Designing a nanobody against sporulation protein YabP

The binder covers a stretch of strands and an adjoining loop on YabP, a sporulation protein from unclassified Eubacteriales. This surface mixes hydrophobic side chains, acidic glutamates and exposed backbone. All structures and binding effects described here come from computation, not from the laboratory.

Target sequence: MVVNEKREAAVKHNISMDNRQRFSASGIVEVISFEESVIIIDTKQGVLVIKGKNLHIDKLNLETSEIELNGQIDSLTYNSNPKRKTKGFIKSLFK

Starting nanobody: EVQLVESGGGVVQPGGSLRLSCVASRIDFSRSNMAWYRQTPGNQRDWLATILSTGKTFYADSVKGRFTVSRDNAKNTVYLQMNSLRPEDTALYYCRDNTYGYWGQGTLVTVSS

Predicted complex (target, then binder):
Amino acid sequence: MVVNEKREAAVKHNISMDNRQRFSASGIVEVISFEESVIIIDTKQGVLVIKGKNLHIDKLNLETSEIELNGQIDSLTYNSNPKRKTKGFIKSLFK
Amino acid sequence: EVQLVESGGGVVQPGGSLRLSCVASRIDFSRSNMAWYRQTPGNQRDWLATILSTGKTFYADSVKGRFTVSRDNAKNTVYLQMNSLRPEDTALYYCRDNTYGYWGQGTLVTVSS
């Protein structure tokens, strides 16, 4: 367990945002959904919903758990419990 | 029920090529982000490539330049073209629907002389 602590928590979940236009994050697990007005990302701290306009993913590397996106960012919202799988919640967003 | 079915695996010599296919059923494929992973015994699944519903692609550094992911929305199919295969590419290859969280059953690729 201790030996694998770095792999399990190898990358902390950090976010940064410049001028509500460029967003970068680490500690991501996958990109769940991508549309120009909403991007949904599974992170080690829960599902992150990013809403805006003209959103584009510029970089994605799931080996390093990193994402960069650009556009006009209106909101960043985390779904509830960071340790909870939210598969049902994600499906409901597409109804 | 939702199904993802991979095919195209097999035995190939080092330096060879294979094309994997993954056919999806009973999902809205045109709005799904799809990915390929692989797994060796005793290890976790390693991400290889993602193709977004828009067609934009991203690759693991270990396969960039050798593997190409593509999609055909009319056939509900995602592909993985694997070139310049190496023995370390031997694995069970899975497709995944990242949007809805479904996995295929996997197709085995063996690279050996």

Residues are numbered sequentially along each chain, not by an antibody scheme. Mutations are always in the binder. Each variant is made from the running best and compared with it, and its mutations carry forward only if it takes over.

In CDR2, the binder's L52 rests against target F34 and I57. What's the likely effect of L to D at position 52?

Prediction: A large loss in binding, with no reliable pose. Burying a charge against two hydrophobic side chains is probably too costly.

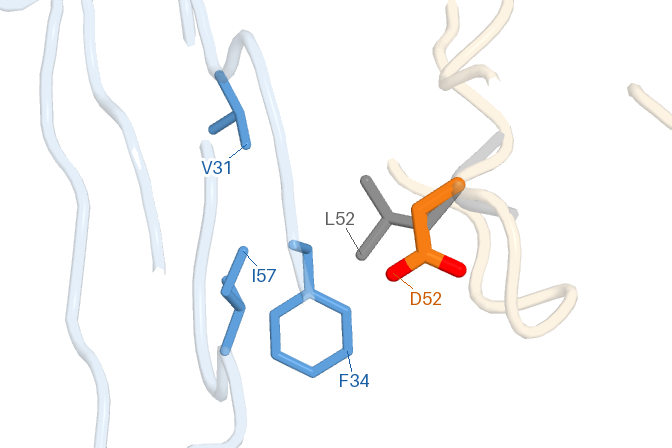
L to D at position 52, overlaid on the earlier pose near target V31, F34 and I57, with the old side chain gray, the new one orange and the target's residues blue. Only one of the repeated predictions is pictured each time, with dashes for its possible hydrogen bonds; the text follows the consensus of the predictions, so the two can differ.

The binder's F58, in CDR2, lies against target I57, K59 and L60, while Y102, in CDR3, has no steady partner. Is binding impaired by F to L at position 58 with Y to N at position 102?

Prediction: Yes, severely, and no dependable pose emerges. Leucine may cover less surface than the ring, though either mutation could be responsible.

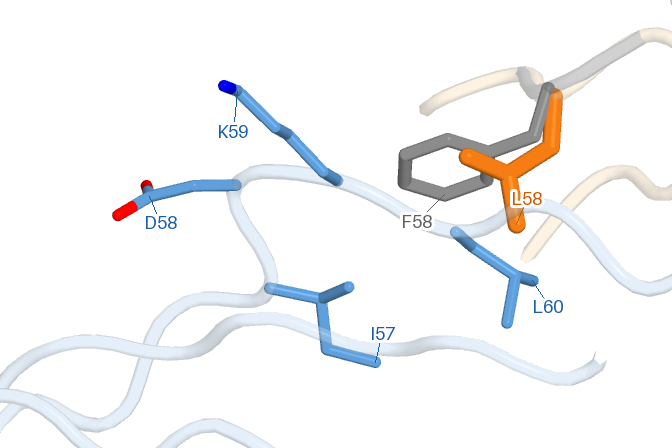
F to L at position 58, overlaid on the earlier pose beside target I57 to L60.

The binder's R31, in CDR1, forms a salt bridge with target E35. With R to E at position 31, would you call the result a stronger or weaker binder?

Prediction: Much weaker, with no settled placement. Two facing negative charges probably repel.

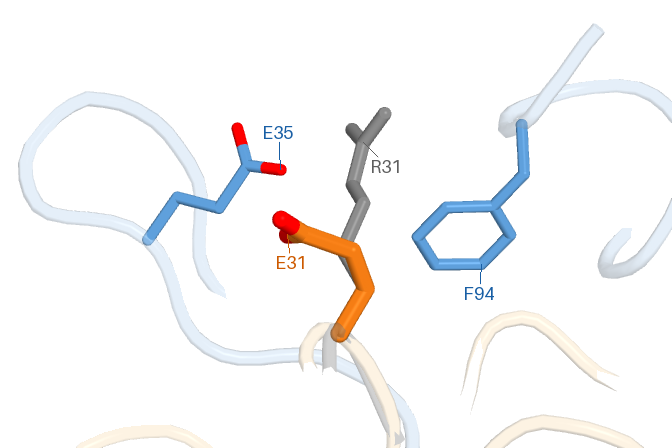
R to E at position 31, overlaid on the earlier pose near target E35 and F94.

The binder's T54, in CDR2, touches target F34, and Y102 has no regular contact. Would T to P at position 54 with Y to Q at position 102 strengthen the grip?

Prediction: Yes, it strengthens binding, and this variant becomes the running best. P54 still meets target F34, and Q102 has no steady partner. Proline might stiffen the loop, but the contacts neither explain the gain nor assign it to one mutation.

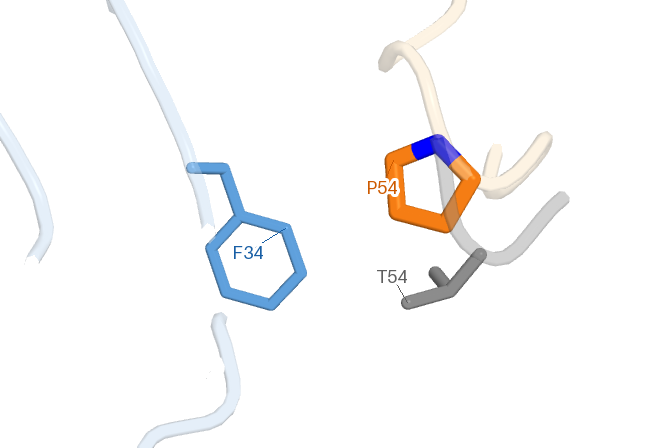
T to P at position 54, beside target F34.

The binder's T50, in CDR2, sits against target L60. Tell me if T to M at position 50 compromises binding.

Prediction: Yes, badly, leaving no reliable pose. There may be no room for the longer methionine.

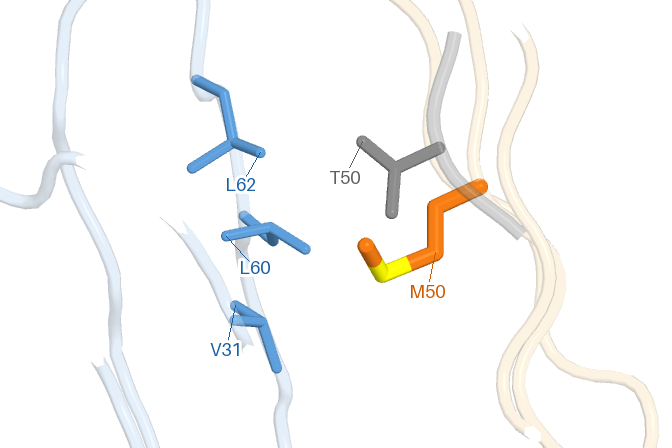
T to M at position 50, near target V31, L60 and L62.

The binder's F58 covers target I57, K59 and L60, and N98, in CDR3, touches target E30. Consider F to R at position 58 with N to Y at position 98. Does this raise, lower or preserve binding?

Prediction: It lowers it sharply, and the pose is uncertain. Arginine may suit the largely hydrophobic patch poorly, or tyrosine may crowd CDR3.

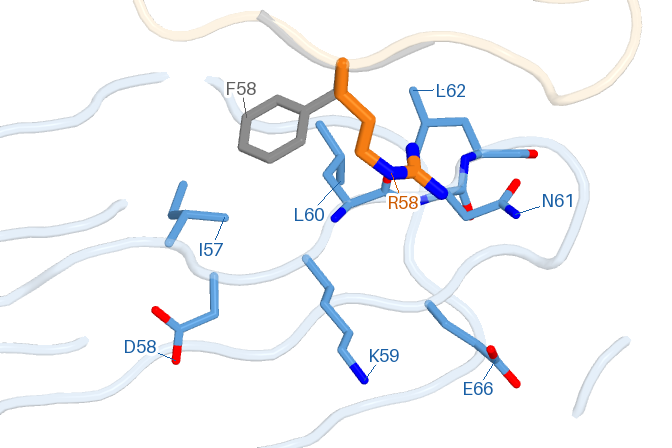
F to R at position 58, overlaid on the earlier pose along target I57 to L62.

The binder's N33, in CDR1, hydrogen-bonds to the backbone of target I32. What's the likely effect of N to W at position 33?

Prediction: A loss in binding. W33 meets target V31 and F34 instead, while the binder's P54, N98 and T99 lose their contacts with target F34, E30 and I32, respectively. The bulky ring probably pushes neighboring loops away.

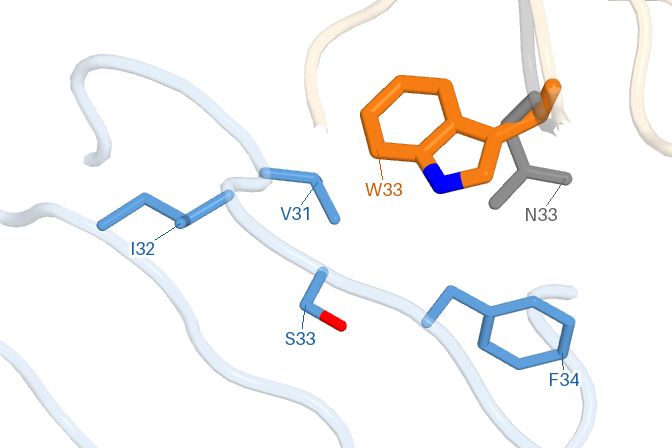
N to W at position 33, near target V31 to F34, with the old binder overlaid on the new pose.

Is binding impaired by F to N at position 58, which replaces the ring lying on target I57, K59 and L60?

Prediction: Yes, greatly, with no trustworthy pose. This mutation comes alone, suggesting that a small polar group cannot replace phenylalanine's broad hydrophobic face.

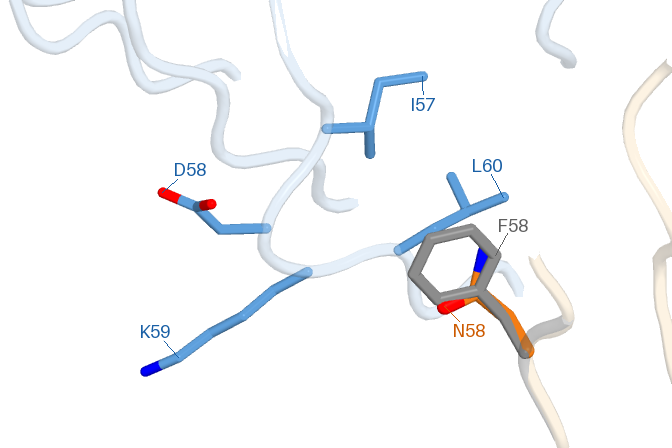
F to N at position 58, overlaid on the earlier pose beside target I57 to L60.

The binder's F58 still covers that patch, and N98 touches target E30. Would F to M at position 58 with N to D at position 98 make a stronger or weaker binder?

Prediction: Far weaker, without a dependable pose. Methionine lacks the flat ring and aspartate may repel target E30, so either could contribute.

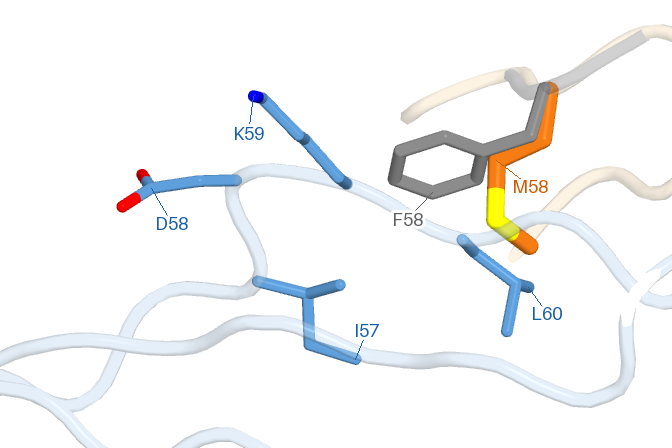
F to M at position 58, overlaid on the earlier pose beside target I57 to L60.

The binder's R31 pairs with target E35, and L52 contacts target F34 and I57. Would R to Y at position 31 with L to W at position 52 tighten the grip?

Prediction: No, it weakens it greatly. Y31 finds no steady partner, and W52 keeps only target F34. The binder shifts, with P54 leaving target F34 and F58 leaving target K59. Tryptophan may be too large, although the salt bridge is lost too.

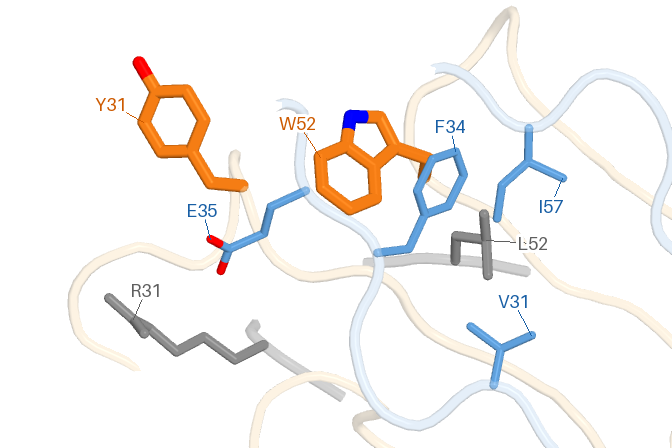
R to Y at position 31 and L to W at position 52, near target V31, F34, E35 and I57.

The binder's L52 meets target F34 and I57, and N98 meets target E30. Tell me if L to Y at position 52 with N to Y at position 98 compromises binding.

Prediction: Yes, heavily, and no clear pose remains. Either ring could overfill its site.

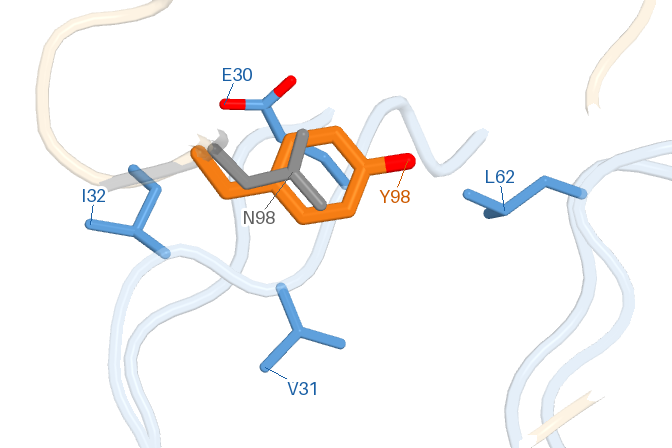
N to Y at position 98, overlaid on the earlier pose near target E30, V31, I32 and L62.

In CDR2, the binder's K56 hydrogen-bonds to the backbone of target I57, while F58 lies on target I57, K59 and L60. Consider K to F at position 56 with F to Y at position 58. Does binding rise, fall or hold?

Prediction: It falls steeply, with no reliable placement. Phenylalanine's side chain cannot donate a hydrogen bond, and tyrosine's hydroxyl may not fit, but the two effects cannot be separated.

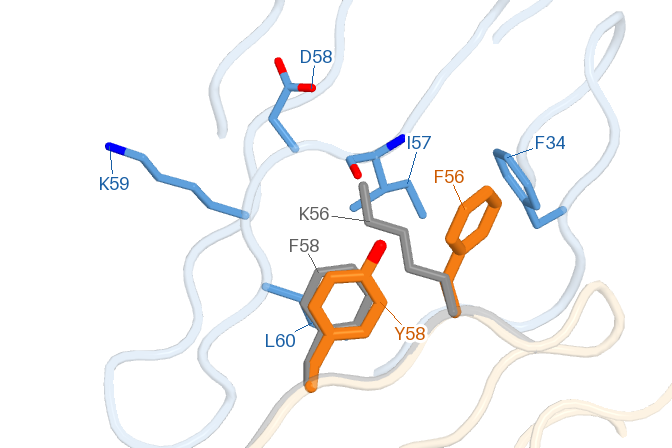
K to F at position 56 and F to Y at position 58, overlaid on the earlier pose near target F34 and I57 to L60.

The binder's T50 touches target L60, and R96, in CDR3, forms a salt bridge with target E30. What's the likely effect of T to P at position 50 with R to Q at position 96?

Prediction: A large loss, with the pose unresolved. Proline may distort the binder's strand, and glutamine gives up the charge pairing.

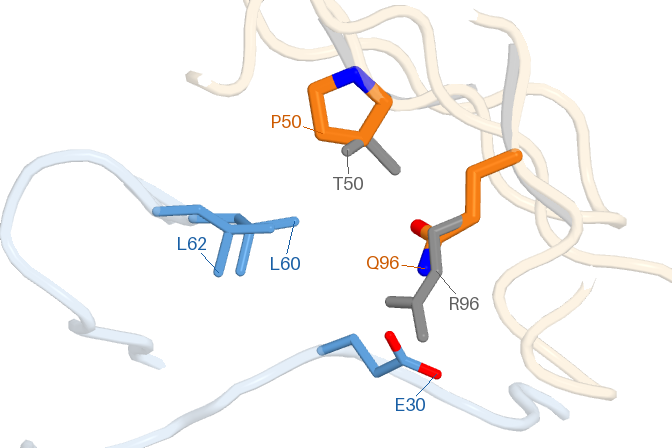
T to P at position 50 and R to Q at position 96, overlaid on the earlier pose near target E30, L60 and L62.

The binder's T99, in CDR3, hydrogen-bonds to the backbone of target I32. Is binding impaired by T to N at position 99?

Prediction: Not at all; it's enhanced, and this variant becomes the running best. N99 only brushes target I32, S33, K85 and I90, while the binder's Y100 gains contact with target T86. These contacts do not clearly explain the improvement.

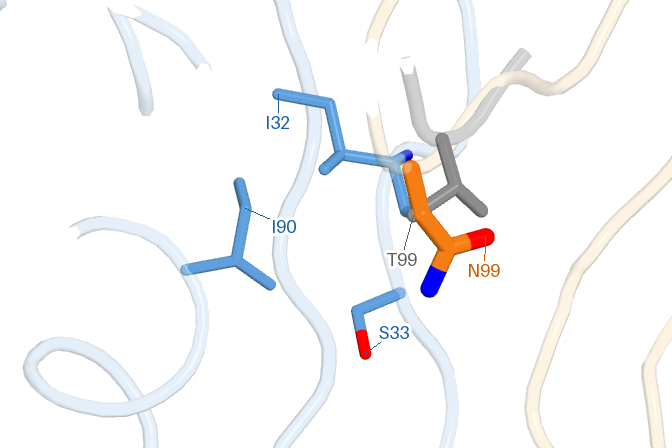
T to N at position 99, near target I32, S33 and I90.

The binder's N33 bonds to the backbone of target I32, and S53, in CDR2, grazes target F34. Would N to V at position 33 with S to G at position 53 make a stronger or weaker binder?

Prediction: Much stronger, giving a new running best. V33 nestles against target S33 and F34, and G53 has no steady contact. The binder's Y37 and N98 gain hydrogen bonds to target E30, and W47 reaches target L60. Its S62 loses a bond to target E63, and Y100 leaves target T86. Compact residues may let the surfaces settle together, though neither mutation earns the credit alone.

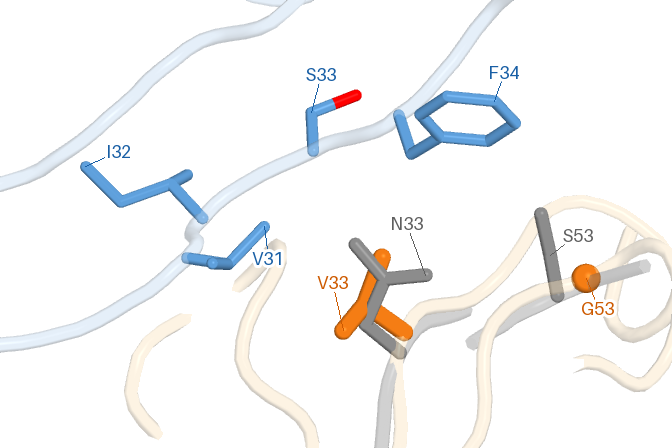
N to V at position 33 and S to G at position 53, near target V31 to F34.

The binder's N99 now hydrogen-bonds to the backbone of target I32, and F58 keeps its patch on target I57, K59 and L60. Would F to L at position 58 with N to E at position 99 strengthen the grip?

Prediction: No, it weakens it drastically, leaving no credible pose. Losing the ring is again a suspect, and glutamate's side chain cannot donate a hydrogen bond as asparagine's can.

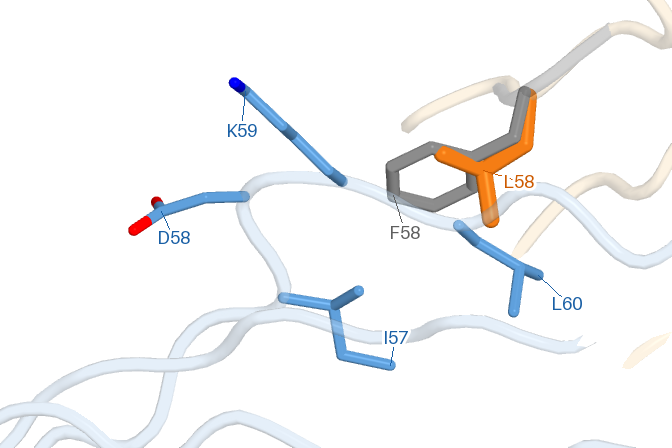
F to L at position 58, overlaid on the earlier pose beside target I57 to L60.

The binder's R31 pairs with target E35, and Y100, in CDR3, leans on target K87. Tell me if R to L at position 31 with Y to H at position 100 compromises binding.

Prediction: No, binding is about the same, and the running best stays. L31 skims target F34 and E35, and H100 skims target K87. The binder's V33 gains target V31, while N99 loses a bond to target I32. The salt bridge seems dispensable here, which supports repulsion as the earlier problem with glutamate.

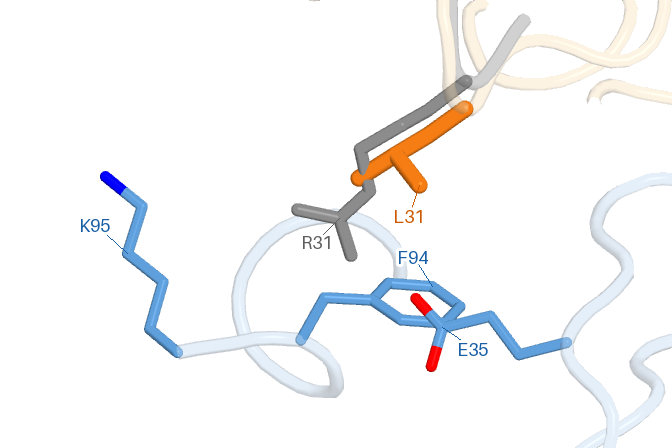
R to L at position 31, near target E35, F94 and K95.

The binder's V33 contacts target S33 and F34, and L52 contacts target F34 and I57. Consider V to L at position 33 with L to V at position 52. Does this raise, lower or preserve binding?

Prediction: It lowers it greatly. L33 trades target F34 for V31, and V52 no longer reaches target I57. The binder's Y37, P54 and N98 lose contacts with target E30, F34 and I32, respectively. Both sites stay hydrophobic, so shape is the likely problem.

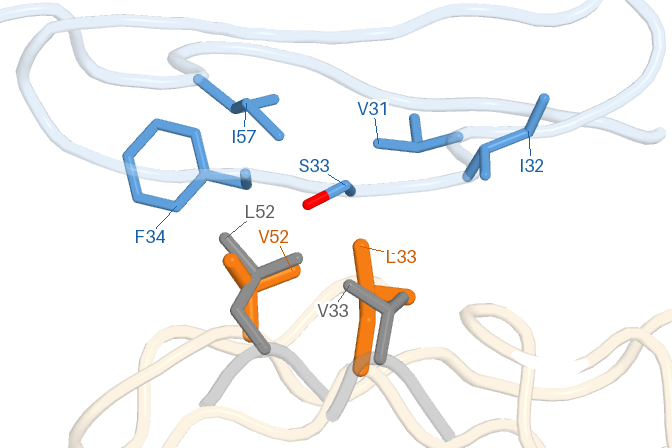
V to L at position 33 and L to V at position 52, near target V31 to F34 and I57.

The best design overall carries V33, G53, P54, N99 and Q102. It has a confidently modelled interface and is predicted to bind far better than the starting nanobody.

Final sequence: EVQLVESGGGVVQPGGSLRLSCVASRIDFSRSVMAWYRQTPGNQRDWLATILGPGKTFYADSVKGRFTVSRDNAKNTVYLQMNSLRPEDTALYYCRDNNYGQWGQGTLVTVSS

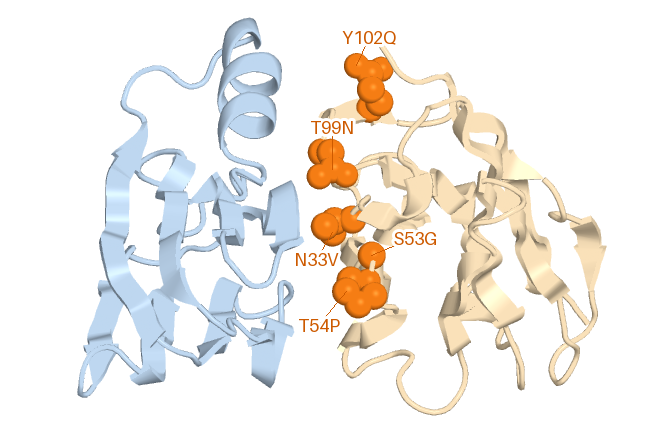
The whole final complex, with the target pale blue, the binder pale orange and the side chains that differ from the start as orange spheres.

The predictions favor closely fitted hydrophobic side chains over target F34, I57 and L60. In the binder, that means leucine at 52, phenylalanine at 58 and a small threonine at 50, with framework W47 alongside. Every variant replacing one of those first three fares far worse, though many carry a second mutation. Compact V33 with G53 is favored, as is P54 with Q102, each only as a pair.

Around this core, the favored design offers polar partners. The binder's Y37, R96 and N98 engage target E30, while N99 and K56 bond to the backbone of target I32 and I57. Opposite target E35, position 31 takes arginine or, apparently, neutral leucine. The predictions argue against acidic residues at binder positions 31 and 52, bulkier ones at 33 and 50, and giving up the phenylalanine at 58.